The target was dTDP-4-keto-6-deoxy-D-glucose epimerase from Actinomycetes.

Target sequence: MKARELAIPGTFELVSSTFTDERGTIAIPHDERELVAVTGHPMFPVRQCTHSRSVCGVVRGVHYTATPPGSAKLVYSLWGRALDIVIDLRVGSWTFGQWDVVVLDGEWPSALFMPIGIGHAFVALEDDTTIHYMLSKRFVVEEEYAISVRDPELGLPLPTDMELILSDRDQGAPTLKQACDTGLLPNYETSRALDDALYVGHENPVTITGSTRASSA

Starting minibinder sequence: MTASEKILKQYKKGFELLKEKGATKESFKILAKELDKEYDKHFKKDKKLYKKYKKLMKKIKKNI

The two are predicted to dock like this:
């Protein structure tokens, strides 16, 4: 599988390339050409990268960023496995409150692309699961919000065969309805306008540097 | 900070971002439309926030 759009429009699973020999493996979890091929736009300007390392059963999320300005994300596993969940938190979207899942695996490193306004959660499926984030916005703690992963209306597919470990913040997070009532959820139309703004003045990268017969005259 | 204050701060940052990026008039129209939807619940009855809302909305509309 090379790439696929998930159930939430504008979210993608992107399959990376790997090269293995007796010394080990080189992985290419991000290649802008592959991103352009499926999305039609270049990579967003990356303002910050982070990664987390989690013990088995850790749940992080659901997290979303104040929108405006919002944050687009590209996420993949450096090590271990995670069940990653994307949730459409854009009020006014046809898929509002819907979700999809991807298993991110450090041995077969697919990347998960999220446009502005998407909620993200993951469950670490093994110890030392290490998830890397490329973000269009610098992390600011006061601009990061949470929705309860246990919200019965969301019905997220949390594993039932392990003890789940949540932070106090995530454990005490509001339901989707409660968050909707505050007015702090992303707005679909605003999110789309902010997505478009990420790519103003950018052209798709040139994918071919050629040695054509025409150039050898 | 209250939800109403956060919303207004967010839209101010959205405006500044759209200006910095050279966004289209349609993007500013969308921002104005969506901010206007917040008026009755969040800004109408708070004199200080109302003034800030009107000032921001005027700036956004100049780009339409």
């Amino acid at each position: 599988m090379k790439a696929r759009e998930l159930a939430i429009p504008g979210t993608f699973e992107l399959v990376s390339s790997t090269f293995t020999d007796e010394r080990g493996t080189i992985a290419i979890p991000h290649d802008e050409r592959e991103l352009v091929a499926v999305t039609g736009h270049p990579m967003f300007p990356v303002r910050q990268c982070t990664h987390s390392r989690s013990v088995c059963g850790v749940v992080r999320g659901v997290h979303y960023t104040a929108t405006p300005p919002g944050s687009a994300k590209l996420v993949y596993s450096l090590w271990g496995r995670a069940l990653d969940i994307v949730i459409d938190l854009r009020v006014g979207s046809w898929t509002f409150g819907q979700w999809d899942v991807v298993v991110l695996d450090g041995e077969w490193p697919s990347a998960l692309f999220m446009p502005i306004g998407i909620g993200h959660a993951f469950v670490a499926l093994e110890d030392d699961t290490t998830i890397h984030y490329m973000l269009s916005k610098r992390f600011v703690v006061e601009e990061e919000y949470a929705i309860s992963v246990r919200d019965p209306e969301l019905g997220l597919p949390l594993p039932t065969d392990m003890e789940l470990i949540l932070s106090d913040r995530d454990q005490g997070a509001p339901t989707l309805k409660q968050a909707c009532d505050t007015g702090l959820l992303p707005n679909y139309e605003t999110s789309r306008a902010l997505d478009d703004a990420l790519y103003v003045g950018h052209e798709n990268p040139v994918t071919i540097t050629g040695s054509t017969r025409a150039s050898s005259a | 900070m209250t939800a109403s204050e956060k919303i207004l701060k967010q839209y101010k940052k959205g405006f500044e971002l759209l200006k910095e990026k050279g966004a289209t008039k349609e993007s500013f129209k969308i921002l104005a439309k969506e901010l206007d939807k917040e008026y009755d619940k969040h800004f109408k009855k708070d004199k200080k926030l109302y003034k800030k809302y009107k000032k921001l909305m005027k700036k956004i509309k100049k780009n339409i």

All structures and outcomes described here come from computed predictions, not from measurements.

## Variant 1: A3D, Q10L, L18F

The helix 1 mutations A3D, Q10L and L18F were predicted to destabilize the complex severely, so the starting design remained the template. In that design, binder A3 lay against target L184, while Q10 contacted target A66 and P68 and hydrogen-bonded to Y145. Binder L18 only grazed target A193, L194 and A197. The variant could not be placed reliably. A charge beside a leucine or the loss of a polar group at position 10 may have contributed.

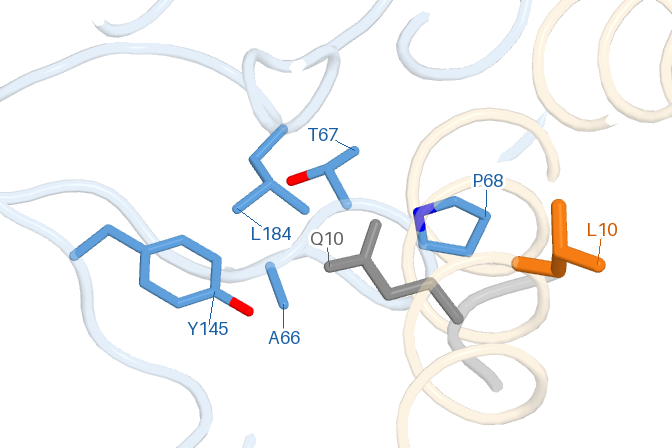
Q10L is overlaid on the template pose, with the old side chain gray, the new one orange and target residues, including A66, P68 and Y145, blue. Here and below, any dashes link polar atoms that lie close in one sampled model; the text goes by what most predictions agree on, which may be fewer bonds.

## Variant 2: Q10V, Y11H, E34Q

With Q10V, Y11H and E34Q, the binder came out far behind in the prediction. In the template, Y11 rested on target P68, and E34 in helix 2 hydrogen-bonded to target N187 and contacted E189. No dependable binding mode emerged. Shortening two neighboring side chains may have uncovered the target proline, although the lost charge at position 34 could also have mattered.

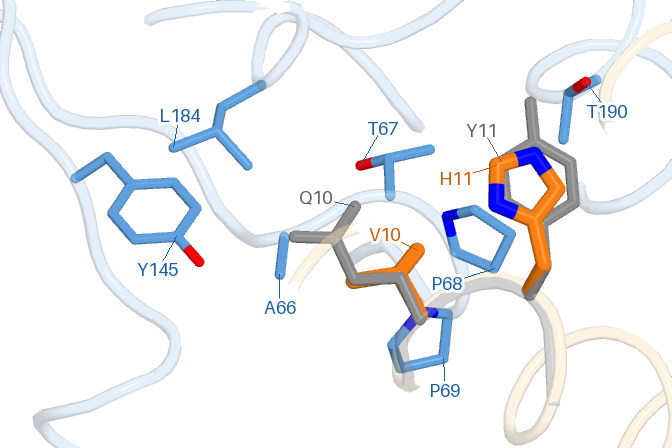
Q10V and Y11H are overlaid on the template pose near target A66, P68 and Y145.

## Variant 3: E5K, L17I, N63Q

E5K, L17I and N63Q left predicted binding essentially unchanged and were not retained. Binder positions 5 and 63 had no persistent target contact before or after. I17 packed against target P69 and L194, which leucine had only brushed. Meanwhile, Q10 lost its hydrogen bond to target Y145, and Y11 lost contact with target P68. The gains and losses may have cancelled, and neither lost contact appeared indispensable.

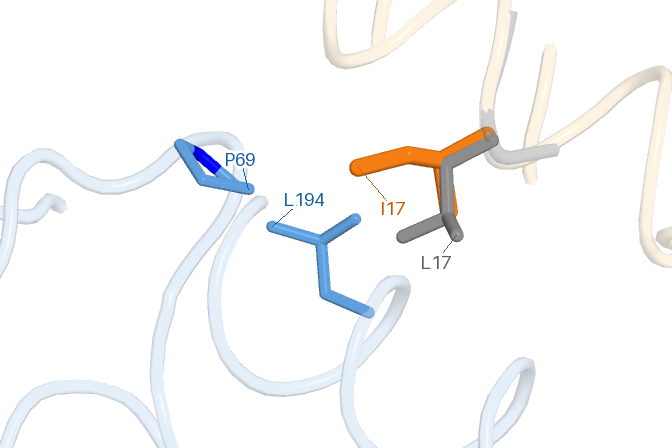
L17I is shown beside target P69 and L194.

## Variant 4: K6G, Q10W, L17M

The variant carrying K6G, Q10W and L17M was predicted to bind far more weakly. Binder K6 had packed against target L184. Glycine removed that side chain and tends to loosen helices, while tryptophan may have been too bulky beside target A66 and P68. Without a reliable pose, neither explanation could be separated from an effect of methionine at position 17.

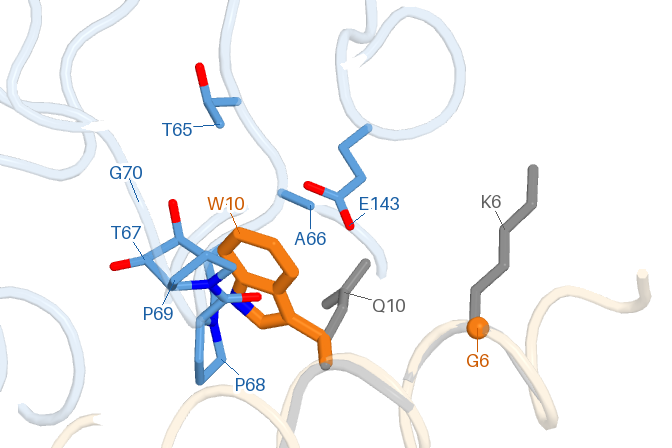
Q10W and K6G are overlaid on the template pose near target A66, P68 and E143.

## Variant 5: A3V, E34S

The pair A3V and E34S came out level with the template in the prediction and was not carried forward. Valine preserved the nonpolar contact with target L184. Serine gave up glutamate's contacts with target N187 and E189 but hydrogen-bonded to T190, suggesting that a short polar residue could serve here through a different partner.

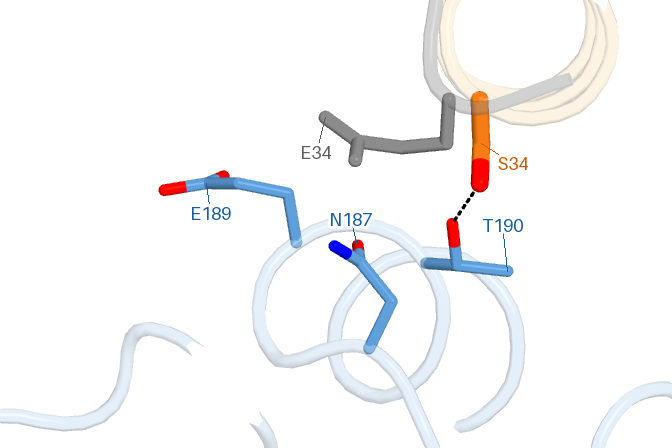
E34S is shown with target N187, E189 and T190.

## Variant 6: A3S, Y11R, G22Q

Together, A3S, Y11R and G22Q were predicted to destabilize the complex greatly. Binder A3 and Y11 had contacted target L184 and P68, respectively, and the loop residue G22 had skimmed target V200. The binder shifted, none of the new residues held a target contact, and E34 left target E189. Replacing nonpolar and aromatic surfaces with polar and charged ones may have loosened helix 1 from its site.

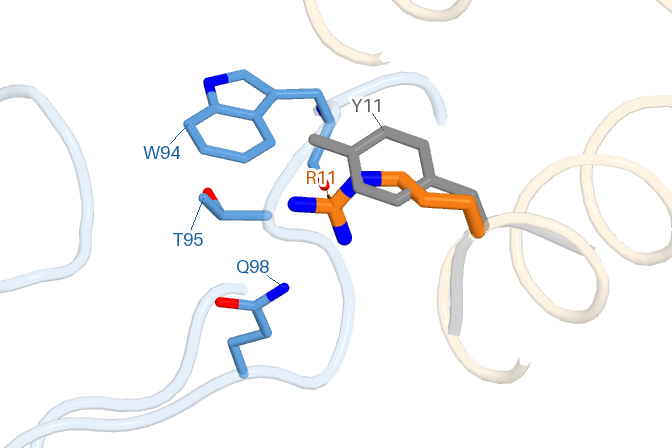
Y11R is shown near target W94, T95 and Q98, with the template binder overlaid on the variant's pose.

## Variant 7: E34L, K41A

Two mutations in helix 2, E34L and K41A, put the variant far behind in the prediction. Binder E34 had hydrogen-bonded to target N187, and K41 to the backbone of target D181. Neither new side chain can form such bonds, so helix 2 plausibly lost both polar attachments, although no trustworthy pose was available to confirm this.

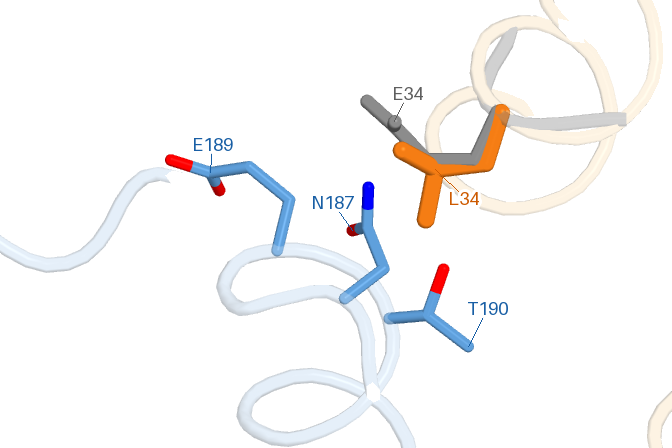
E34L is overlaid on the template pose beside target N187, E189 and T190.

## Variant 8: I7W, Y11V, E34V

Much weaker binding was predicted for I7W, Y11V and E34V, and the binder's placement became uncertain. Binder I7 had fitted against the target loop at G183 and L184, where tryptophan may have lacked room. The valines removed the ring that met target P68 and the carboxylate that bonded to target N187. Any of the three could have been responsible.

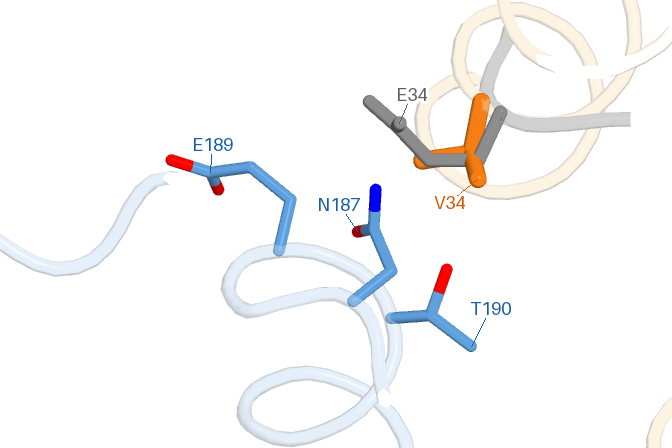
E34V is overlaid on the template pose beside target N187, E189 and T190.

## Variant 9: Q10Y, K21Q, E34D

Q10Y, K21Q and E34D were predicted to stabilize the complex, and this variant became the template. Binder Y10 kept the hydrogen bond to target Y145, added one to the E142 backbone, and packed against A66, Y145 and L184. Tyrosine thus offered a broad ring while retaining a polar tip.

Binder Q21 still contacted target A197 but no longer placed a positive charge near target R47. The shorter D34 stayed against target N187 and hydrogen-bonded to both the side chain and backbone of T190. Binder L17 and L18 also settled onto target P69 and L194, respectively. Each mutation had a plausible benefit, but none was tested alone.

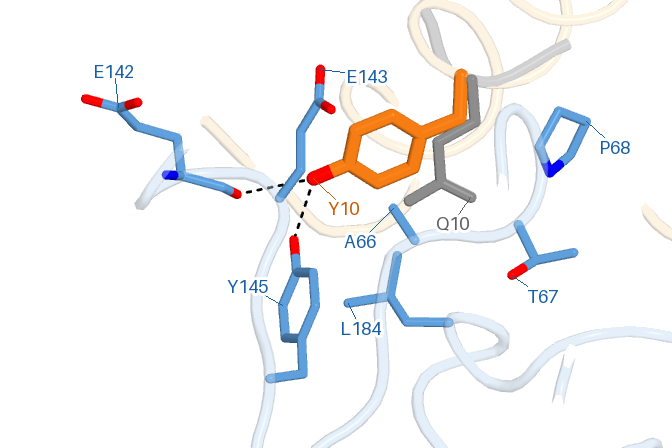
Q10Y is shown with target A66, P68, E142, Y145 and L184.

## Variant 10: K6Q, K41R

Against the new template, K6Q with K41R came out far behind in the prediction. Binder K6 had lain along target L184, and K41 had bonded to the backbone of target D181. Glutamine offers less nonpolar length, and arginine keeps the charge with different geometry. The variant had no reliable pose, and the old contacts did not explain so large a loss from such modest changes.

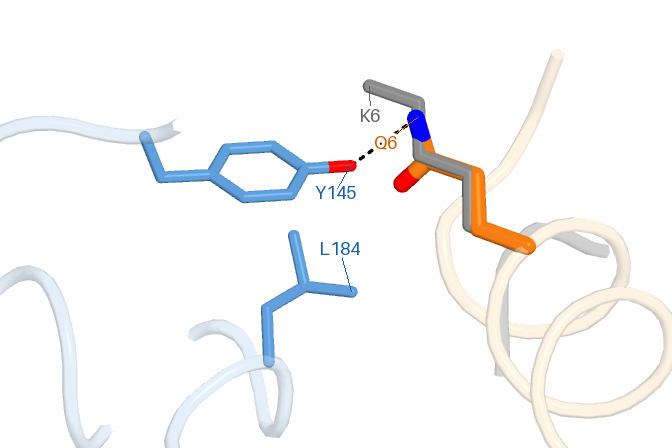
K6Q is shown near target Y145 and L184.

## Variant 11: A3N, L17F

The binder with A3N and L17F was predicted to bind more tightly and became the next template. N3 contacted target L184, as alanine had. F17 exchanged leucine's contact with target P69 for packing against L194, A197 and L198, a nonpolar helical face well suited to an aromatic ring. This was the likelier source of the gain, although the mutations were not separated. The improvement came despite Y10 losing its bond to the backbone of target E142.

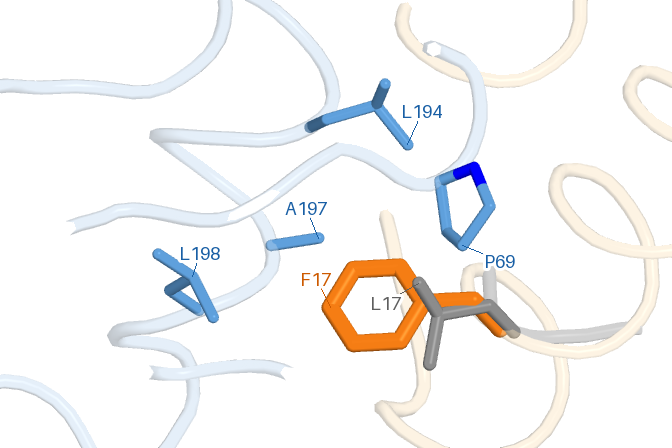
L17F is shown with target P69, L194, A197 and L198.

## Variant 12: L31K, E38L

L31K and E38L, both in helix 2, were predicted to destabilize the complex sharply. Binder L31 had made only marginal contact with target P68 and T190, and E38 with target N187, which hardly explained why the variant lacked a credible pose. One possibility was that lysine introduced a charge where leucine had supported nonpolar packing.

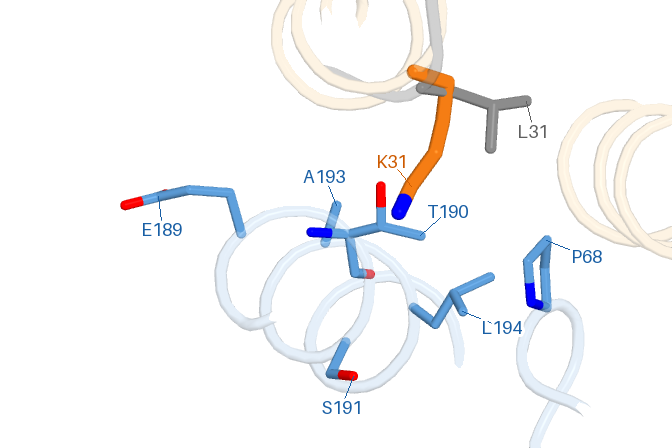
L31K is overlaid on the template pose near target P68, T190 and L194.

## Variant 13: G22F, L31S, E38L

The combination of G22F, L31S and E38L fell far behind in the prediction and could not be positioned with confidence. All three original residues had touched the target only lightly, so the cause may have lain within the binder. Phenylalanine could have strained a loop that relied on glycine, and serine removed nonpolar bulk from helix 2. E38L, shared with variant 12, also remained a suspect.

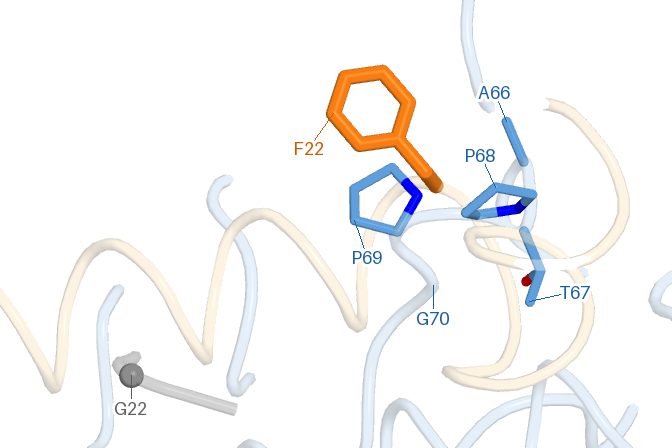
G22F is overlaid on the template pose, with target A66 through G70 drawn.

## Variant 14: Y10I, F17M, L31Y

With Y10I, F17M and L31Y, the binder was predicted to bind much more weakly, and no convincing pose emerged. Template Y10 had contacted target A66, P68, E143, Y145 and L184, and isoleucine lacked both its ring and the hydroxyl for bonding to Y145. Methionine removed the other ring from the target's helical patch, while tyrosine may have crowded position 31.

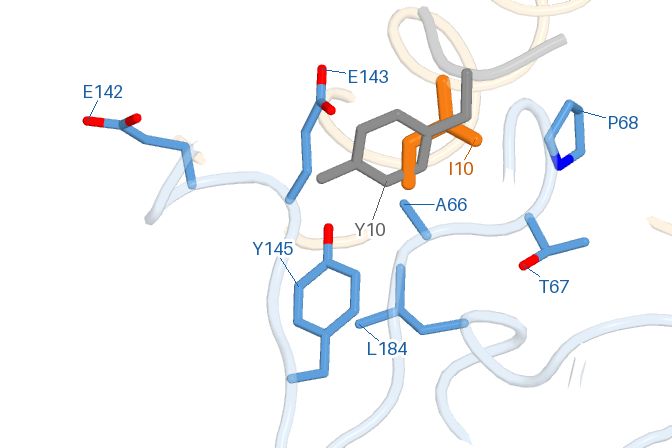
Y10I is shown with target A66, P68, E143, Y145 and L184.

## Variant 15: K9E, F17E, L31H

A large destabilization was predicted for K9E, F17E and L31H, with the binding mode unresolved. In the template arrangement, E17 would have faced the nonpolar target residues L194, A197 and L198, a poor setting for a carboxylate. Binder K9 had been just within reach of target E143, so reversing its charge may have added repulsion. Histidine also made position 31 more polar.

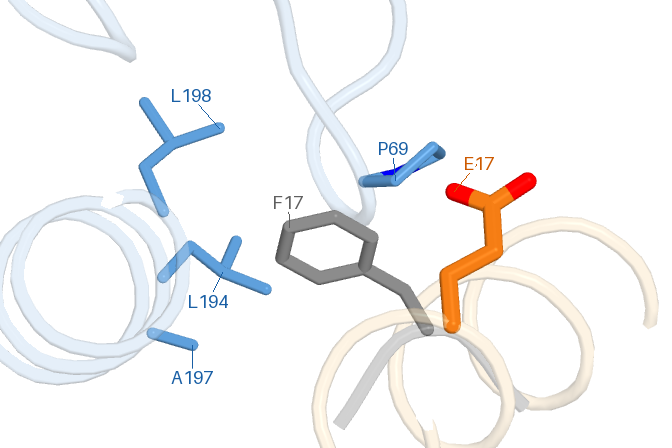
F17E is overlaid on the template pose beside target P69, L194, A197 and L198.

## Variant 16: S27A, L31Q

S27A and L31Q came out far behind the template in the prediction. Like the residues they replaced, A27 grazed target A193 and Q31 grazed target P68 and T190. Binder Q21 even gained a hydrogen bond to the backbone of target A197, so the contacts did not explain the loss. Every variant replacing L31 fared poorly, which suggested a structural role for leucine, although each carried other mutations.

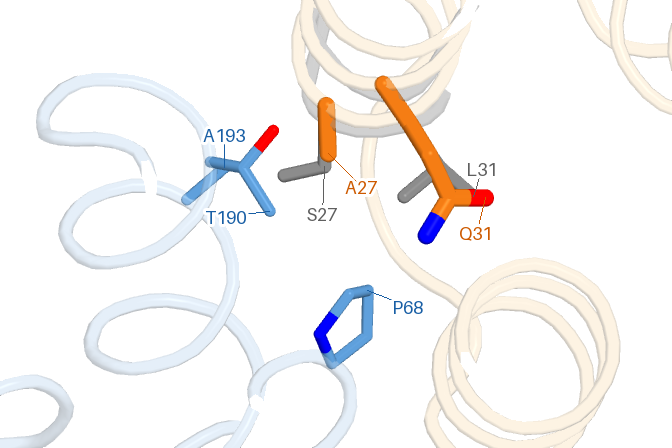
L31Q and S27A are shown with target P68, T190 and A193.

## Final design and target preferences

Variant 11 was the best design overall. It carried A3N, Q10Y, L17F, K21Q and E34D, had a confidently modelled interface, and was predicted to bind far more tightly than the starting design.

Final sequence: MTNSEKILKYYKKGFEFLKEQGATKESFKILAKDLDKEYDKHFKKDKKLYKKYKKLMKKIKKNI

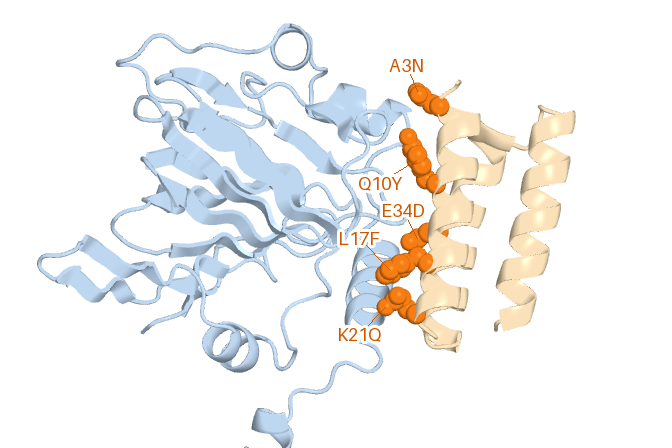
The final complex is shown with the target pale blue, the binder pale orange and the side chains that differ from the start as orange spheres.

On helix 1, the predictions favored two aromatic residues: tyrosine at position 10, packing among the target's loops and hydrogen-bonding to Y145, and phenylalanine at 17, covering target L194, A197 and L198. Binder L18 and a neutral Q21 bordered that nonpolar patch. Binder N3, K6 and I7 lined target G183 and L184, Y11 contacted target P68 and bonded to N187, and K13 formed a salt bridge with target E143. Position 3 accommodated alanine, valine or asparagine.

On helix 2, the predictions favored a short hydrogen-bonding residue at position 34 facing target T190, with aspartate in the best design. That design also kept I30 against target E189 and A193, K41 bonded to the backbone of target D181, and leucine at 31 despite its slight contact.

Because mutations always came in groups, the changes to avoid remained inferences. The predictions disfavored variants with aliphatic residues or tryptophan at position 10, a charge at 17, or nonpolar residues or glutamine at 34, as well as those that replaced binder K6, Y11, G22, L31, E38 or K41.